# Antibody mutations against a bacterial PRC-barrel domain protein

A single histidine stands out in this site, set in a loop among charged side chains, isoleucines and tyrosines. The target is a bacterial PRC-barrel domain-containing protein, possibly just one domain of it, and the binder is an antibody Fv. All structures and binding effects here are computed, and none is measured.

Target sequence: MSDYKLDGNYLRDRRGIKIGRIDGKYIRDGKSTIVGRIDDKYIRDSHGIKIADFDGTYIKDKRGVKIGTIDDVHKSINGVGGISLVALWILFVR

Starting Fv: VH: QVQLVESGGGVVQPGRSLRLSCAASGFTFSSYGMHWVRQAPGKGLEWVAVMLDKGGRKDYVDSVKGRFTISRDNSKNTLYLQMNRLRAEDTAVYYCARMSQPVGSDPDPEPYFGIAVWGQGTTVTVSS VL: DIQMTQSPSSLSASVGDRVTITCRASQGISDDVGWYQQKPGKAPKRLIYAADKLQSGVPSRFSGSGSGTEFTLTISSVQPEDFVTYYCLQHFILPFTFGGGTKVEIK

This is the structural model for those sequences.
């Protein structure tokens, strides 16, 4: 069983606590503070600095080194999604 | 008006330490990422370090890792750079700098990050 | 890390000339480029942000262009106060990196 669940736009931990939220191009924490942003294939932190990118299959860190795949994300998070789900994985799970 | 004022520069021998301070005013200091940028005599600008948020997230240029420590005291609106084991190549004017946008601002219709505000600089000279 | 290759390192111009300075990033950096002017003995001042947006209070003779890997600062008609040094900065990923600078000199 995955440790995390995407319930609508909310990421819940195994206790059911909302720890993150997808809000359009923004990723927010449980207090609704912006902690990440999505820009095309780039995943950025709250300061606009790229921390990862996603091409539909591969997830790479800021230096372009592969750190996982969409399949790795689905092992941790029960839910359907693209780059927004990857962003939740990077910011809250990994 | 936004203002950054650096202090703590001076002349020191190699191997010694200095602590630079940057006093900030005119904005909510705790909400902004803060940087140090240096410029050796007759040379270009070199980014040195960042303190991005109060969660302690920091990064450094490789040449100073393990020797320099960036920190901040939000109650005093002050950014610090602790510089240990100083070398001749650390000789430079050191600028305190602030990012364009505060952390967690909402709404943010157009992200235009980067470095927007600079202090006047403080000079560090490392020589025997 | 991203290398910013700024060219030329210096150039000579007459008042009224069009001046073009370029920065090339070693990888794609979206539009995360700022352009800075630095007068001797002074702190840098931002002219352009987001590659092509003019900072408030900066004369309209300054403009920026580019995206991805190649970026340009243009001064449409150089004025006497513009004969100083210019830098590009990438802020796409940490560490941030400046270009090597371009000194614009009076001919």
């Amino acid at each position: 069983m995955s440790d995390y669940k995407l319930d609508g736009n909310y990421l819940r931990d195994r206790r059911g606590i909302k720890i993150g939220r997808i809000d359009g191009k923004y990723i927010r924490d449980g207090k609704s503070t912006i902690v990440g942003r999505i820009d095309d294939k780039y995943i950025r932190d709250s300061h606009g600095i790229k921390i990862a990118d996603f091409d539909g299959t591969y997830i790479k860190d800021k230096r372009g080194v592969k750190i996982g795949t969409i399949d790795d994300v689905h092992k941790s998070i029960n839910g359907v999604g693209g780059i927004s789900l990857v962003a939740l994985w990077i910011l809250f799970v990994r | 008006q936004v203002q950054l004022v650096e202090s703590g520069g001076g002349v020191v021998q190699p191997g010694r330490s200095l602590r630079l301070s940057c006093a900030a005013s005119g904005f909510t200091f705790s909400s902004y990422g803060m940087h140090w940028v240096r410029q050796a005599p007759g040379k270009g600008l070199e980014w040195v370090a960042v303190m991005l948020d109060k969660g302690g997230r920091k990064d450094y240029v490789d040449s100073v890792k393990g020797r320099f420590t960036i920190s901040r005291d939000n109650s005093k609106n002050t950014l610090y750079l602790q510089m240990n084991r100083l070398r001749a190549e650390d000789t430079a004017v050191y600028y305190c700098a602030r990012m364009s946008q505060p952390v967690g601002s909402d709404p943010d219709p157009e992200p235009y990050f980067g470095i927007a505000v600079w202090g006047q600089g403080t000079t560090v000279t490392v020589s025997s | 890390d991203i290398q910013m290759t700024q060219s030329p390192s210096s150039l000579s111009a007459s008042v009224g000339d069009r001046v073009t300075i370029t920065c090339r990033a070693s990888q794609g950096i979206s539009d995360d480029v700022g352009w800075y002017q630095q007068k001797p003995g002074k702190a840098p001042k931002r002219l352009i942000y987001a590659a092509d947006k003019l900072q408030s209070g900066v004369p309209s003779r300054f403009s920026g262009s580019g995206s991805g890997t190649e970026f340009t600062l243009t001064i449409s008609s150089v004025q006497p106060e513009d004969f100083v040094t210019y830098y590009c900065l990438q802020h796409f990923i940490l560490p941030f990196t400046f270009g090597g600078g371009t000194k614009v000199e009076i001919k």

Antibody residues are marked heavy or light and numbered sequentially along each chain. Each variant is made from the running best and compared with it. The first running best is the starting Fv, which has no reliably modelled position on the target.

## 1. Light I93T

Threonine replaces an isoleucine in CDR-L3, whose contacts cannot be assigned in the starting model. The predicted effect is negative. The variant's placement is also uncertain, so no contact explains the loss, and the starting Fv stays.

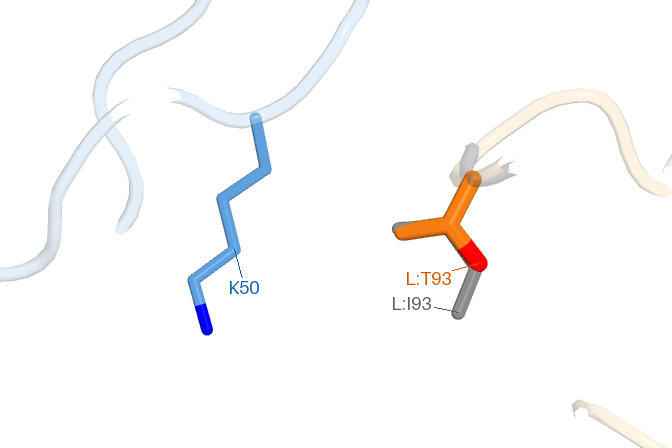
Light I93T near target K50, with the old binder laid onto the new pose, the old side chain gray, the new one orange and the target blue. Throughout, dashed lines are the polar contacts of just the one model drawn; the text follows the consensus of the predictions, so the two can differ.

## 2. Heavy Y112S

A large CDR-H3 tyrosine, likewise without assignable contacts, becomes a small serine. The result is a predicted gain, and this variant becomes the running best. The Fv now has a credible pose, although the serine makes no consistent target contact. Removing the ring may let the long loop settle into a more suitable shape.

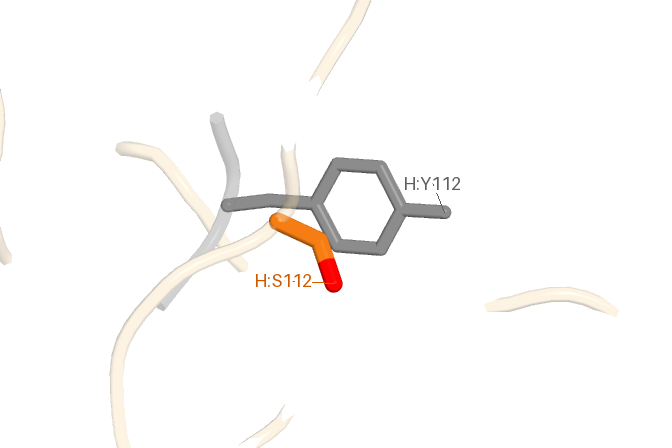
Heavy Y112S, with no target residue close enough to draw.

## 3. Light I93D

In the running best, light I93 rests against target K50, a loop residue. Changing it to aspartate brings a large predicted loss, and the model can no longer place the Fv with confidence. An acid beside a lysine looks attractive, but isoleucine probably uses the lysine's hydrocarbon stem, where a short charged group is a poor substitute.

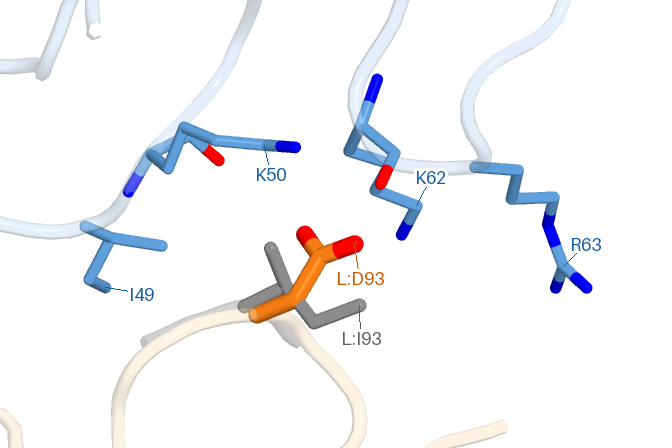
Light I93D laid onto the earlier design's pose, with target I49, K50, K62 and R63.

## 4. Heavy E110D

This mutation shortens a CDR-H3 glutamate that has no persistent target contact, keeping its charge. The predicted effect is positive, and the running best now carries heavy Y112S + E110D. The aspartate also lacks a stable partner on the target, and heavy P107 stops touching target I34. The contacts do not explain the gain, which may come from the loop's own conformation.

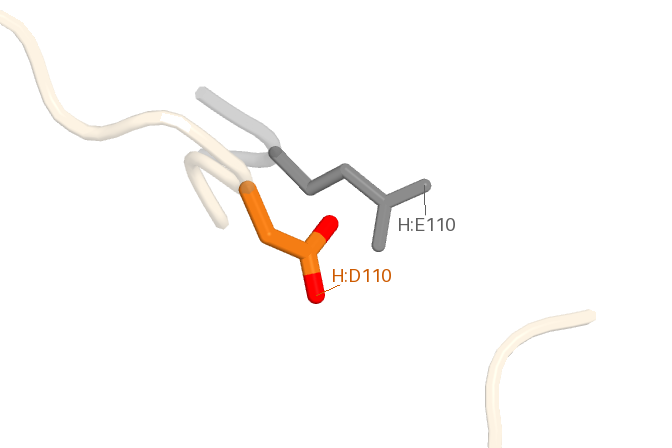
Heavy E110D, with no target residue within drawing range.

## 5. Light F92V

Light F92 in CDR-L3 lies against target Y42, R44 and K50, and its backbone hydrogen-bonds to that of K50. With valine here, the predicted effect is strongly negative and the pose becomes uncertain. A small branched side chain probably cannot span the tyrosine and the long basic side chains as the ring does.

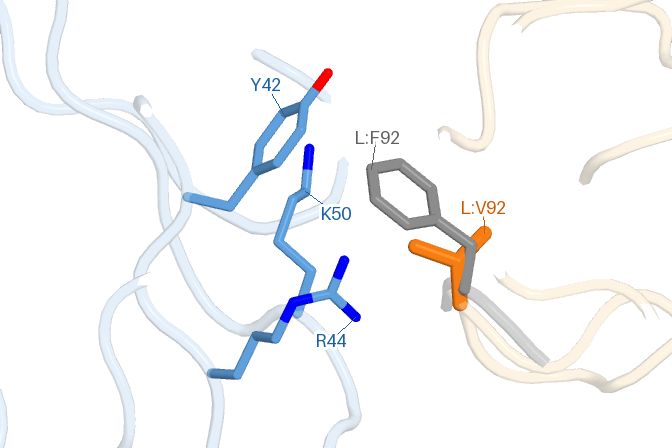
Light F92V laid onto the earlier design's pose, with target Y42, R44 and K50.

## 6. Light I93T

Threonine is tried again, now in a background where light I93 leans on target K50. The predicted loss is large, and no dependable pose remains. Threonine keeps isoleucine's branching but is smaller and polar. Together with the aspartate variant, this suggests that the position needs nonpolar bulk.

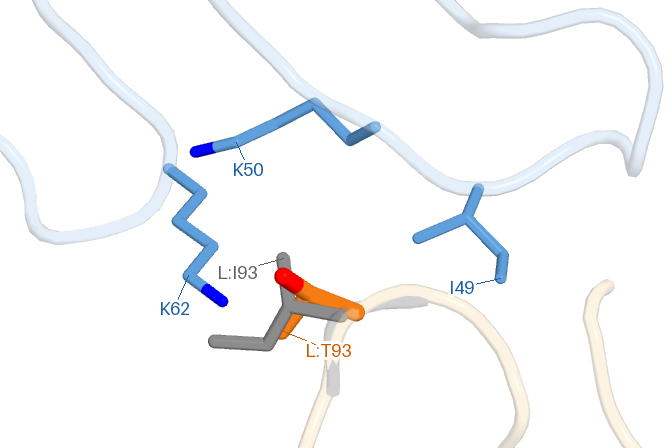
Light I93T with target I49, K50 and K62.

## 7. Heavy P111H

Histidine replaces a CDR-H3 proline that only grazes target R37. This gives a predicted loss. The histidine finds no lasting contact, and the packing of heavy M99 on target I49 and of heavy F113 on target R37 disappears. Heavy S105 loses its backbone hydrogen bond to target R28, which instead forms a salt bridge with heavy D106. Proline's rigidity probably helps hold the rest of the loop in place.

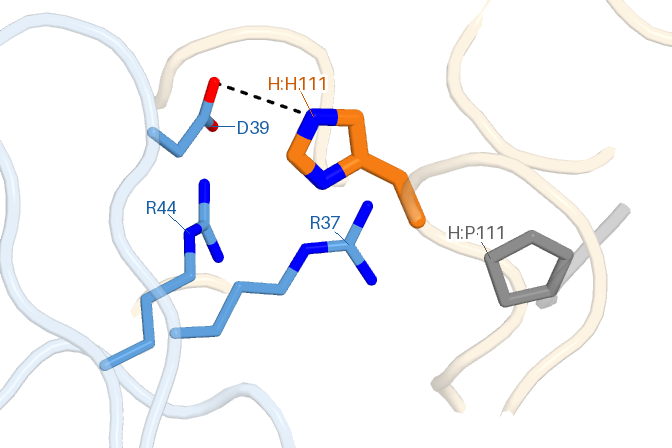
Heavy P111H, the old binder laid onto the new pose, with target R37, D39 and R44.

## 8. Light S30K

Light S30 in CDR-L1 just brushes target D39 and R44. Lysine in its place yields a large predicted gain and joins heavy Y112S + E110D in the running best.

The lysine packs against target D39 and Y42 and forms salt bridges with D39 and D40. Elsewhere, heavy S105 gains a hydrogen bond to the backbone of target S32. The likely reason for the gain is reach combined with charge: lysine can lie along the tyrosine and bring its amine to an acidic patch that serine hardly engages.

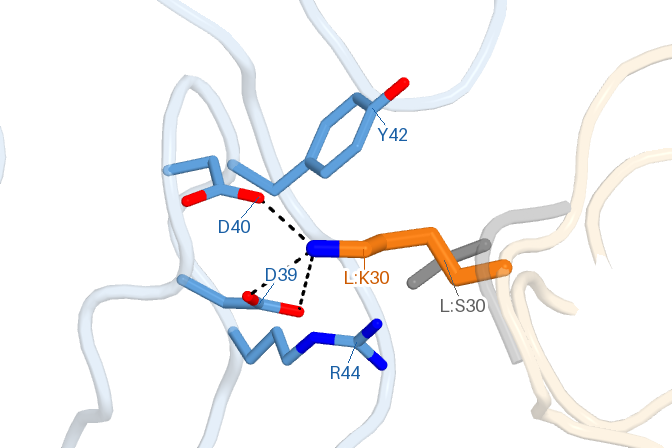
Light S30K with target D39, D40, Y42 and R44.

## 9. Heavy V103Q

Heavy V103 in CDR-H3 sits against target H47, the site's histidine, and is changed to glutamine. The predicted effect is negative. The glutamine contacts neighbouring target S46 instead of H47. A compact nonpolar group seems to suit the histidine ring better than a longer, flexible amide.

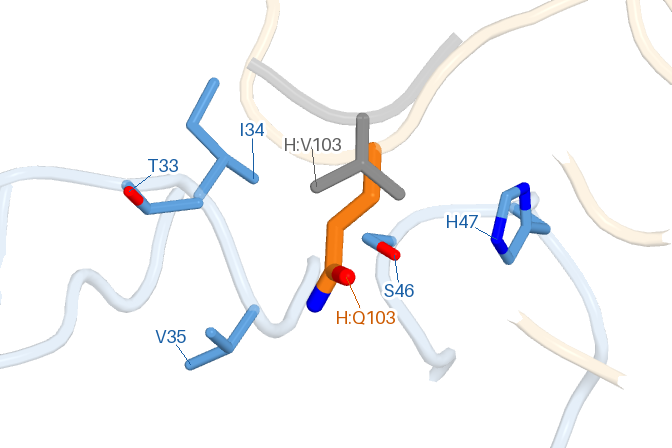
Heavy V103Q with target T33, I34, V35, S46 and H47.

## 10. Heavy Q101W

Tryptophan replaces a CDR-H3 glutamine whose backbone hydrogen-bonds to target H47. A large predicted loss follows. The tryptophan makes only glancing contact with H47, heavy M99 comes off target I49, and heavy S105 loses its bond to target S32. The original contact uses the main chain, so the new side chain probably acts by shifting the loop.

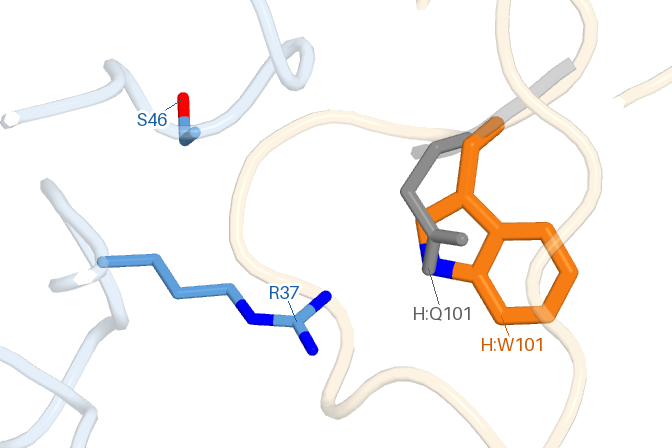
Heavy Q101W with target R37 and S46.

## 11. Heavy L52S

Heavy L52 reaches from CDR-H2 to pack against target H47. For serine at this position, the predicted effect is strongly negative. Serine scarcely reaches the histidine, and CDR-H3 gives up the contacts of heavy M99, Q101 and S105 with target I49, H47 and R28, respectively. The salt bridge from heavy D106 to target R28 appears again. Leucine likely forms part of a nonpolar seat for H47 that also steadies nearby contacts.

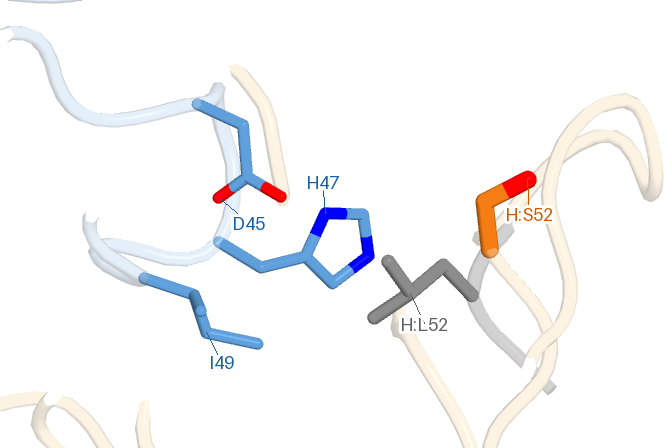
Heavy L52S with target D45, H47 and I49.

## 12. Heavy Q101G

Glycine removes the side chain of heavy Q101, the residue bonded through its backbone to target H47. The outcome is a large predicted loss. Glycine keeps no regular target contact, heavy S105 lets go of target S32, and heavy P107 leaves target Y26. Heavy V103, D106 and D108 pick up target S46, R28 and I34, respectively, without making up the difference. With both tryptophan and glycine faring badly, glutamine may support a loop shape that neither extreme of size preserves.

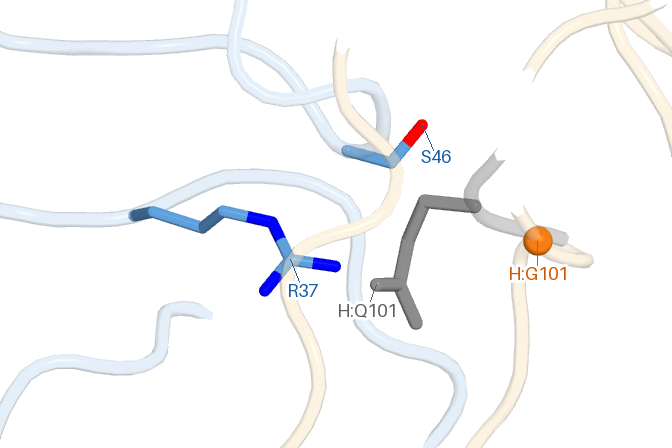
Heavy Q101G with target R37 and S46.

## 13. Heavy K54H

A CDR-H2 lysine with no sustained target contact becomes histidine. The predicted effect is about neutral, so the running best keeps lysine. Histidine has no consistent partner either. Heavy V103 gains contact with target S46, while the hydrogen bonds from heavy Q101 to target H47 and heavy S105 to target S32 drop out. Losing those bonds is therefore probably not enough to explain the losses at heavy position 101.

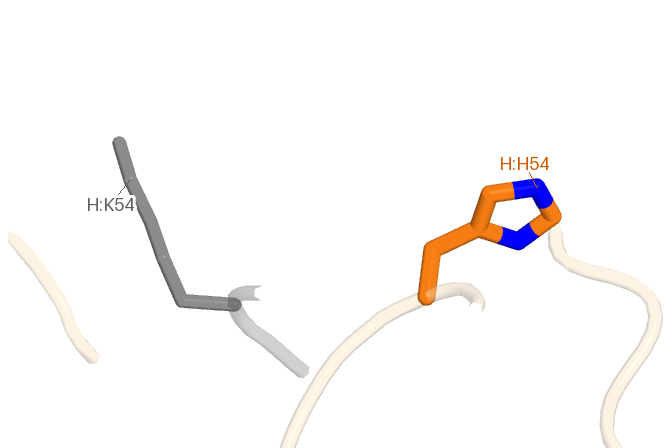
Heavy K54H, the old binder laid onto the new pose, with no target residue near enough to show.

## 14. Light K30L

Light K30 packs against target D39 and Y42 and pairs its charge with D39 and D40. Substituting leucine causes a large predicted loss. Leucine still touches Y42 but cannot form the salt bridges. Light F92 also loses target R44, heavy M99 loses target I49, and heavy Q101 loses its bond to target H47. Since both serine and leucine fall well short of lysine, the positive charge is probably what matters most here.

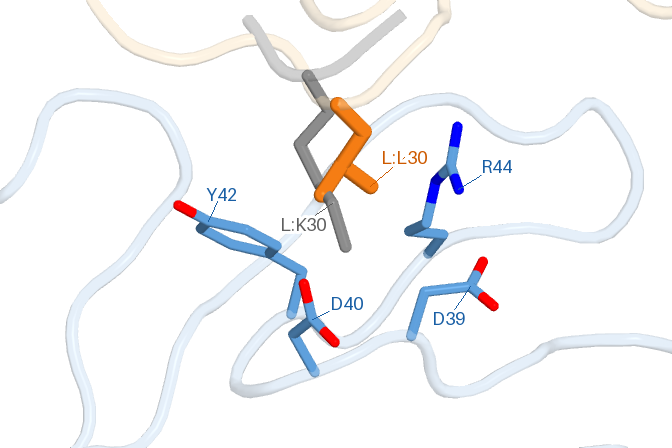
Light K30L with target D39, D40, Y42 and R44.

## 15. Light D32S

Light D32 in CDR-L1 forms a salt bridge with target R44, on a strand. With serine, the predicted effect is strongly negative, and the Fv's position becomes unreliable. A neutral hydroxyl cannot balance the arginine's charge, so the mutation likely removes an anchor for the light chain.

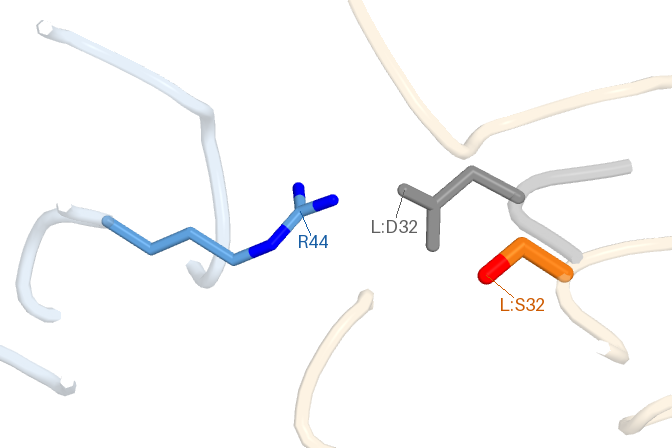
Light D32S with target R44.

## 16. Light F92L

Leucine replaces light F92, the ring that contacts target Y42, R44 and K50. The predicted loss is large. Leucine retains Y42, K50 and the backbone bond to K50, but misses R44. Hydrogen bonds from heavy Q101, G104 and S105 to target H47, I34 and S32, respectively, also vanish. Taken with valine, this suggests that hydrophobicity alone is insufficient, and that a flat ring is better at covering the arginine as well.

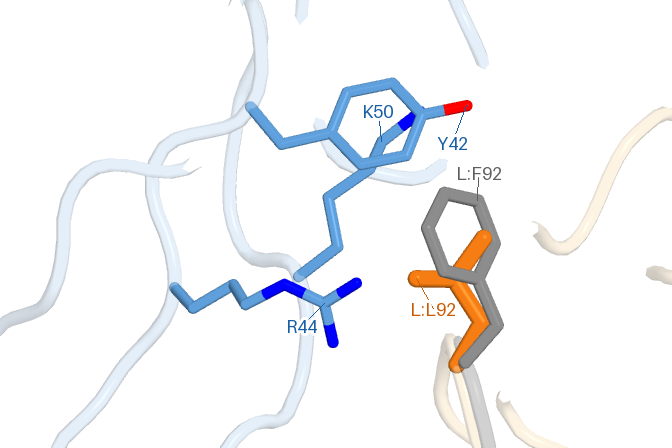
Light F92L with target Y42, R44 and K50.

## The overall best

The best design is variant 8, carrying heavy Y112S + heavy E110D + light S30K. It shows a large predicted gain over the start and has a confidently modelled interface.

Final Fv: VH: QVQLVESGGGVVQPGRSLRLSCAASGFTFSSYGMHWVRQAPGKGLEWVAVMLDKGGRKDYVDSVKGRFTISRDNSKNTLYLQMNRLRAEDTAVYYCARMSQPVGSDPDPDPSFGIAVWGQGTTVTVSS VL: DIQMTQSPSSLSASVGDRVTITCRASQGIKDDVGWYQQKPGKAPKRLIYAADKLQSGVPSRFSGSGSGTEFTLTISSVQPEDFVTYYCLQHFILPFTFGGGTKVEIK

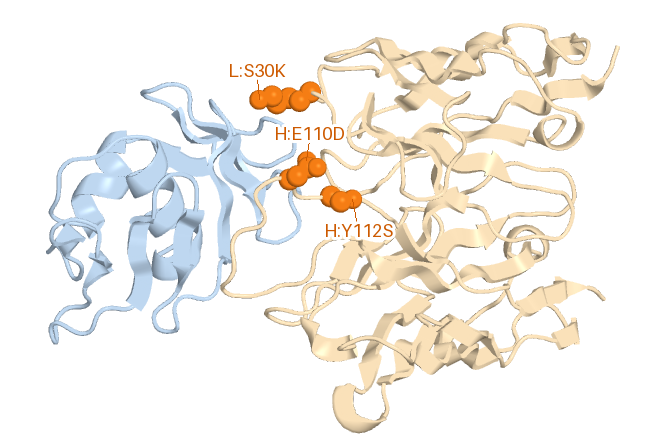
The final complex, with the target pale blue, the binder pale orange and the side chains that differ from the start as orange spheres.

## What this target wants

On the light chain, the predictions favor matched charges: lysine at 30 for target D39 and D40, and aspartate at 32 for target R44. They also favor an aromatic ring at light 92 across target Y42, R44 and K50, and nonpolar bulk at light 93 against K50.

On the heavy chain, they favor nonpolar side chains at 52 and 103 against target H47. CDR-H3 does best with glutamine at 101, aspartate at 110, proline at 111 and serine at 112, probably for reasons of loop shape.

Other modelled contacts are untested by mutation. Heavy M99 and light L94 and F96 surround target I49, and heavy F113 covers target R37, H47 and G48. Heavy R57 and D59 form salt bridges with target D45 and K62, respectively.

The predictions argue against neutralizing light 30 or 32, making light 92 aliphatic, putting polar groups at light 93 or heavy 52 or 103, and using extremes of size at heavy 101. New contacts alone are a poor guide: the salt bridge from heavy D106 to target R28 arises only in variants with a predicted loss.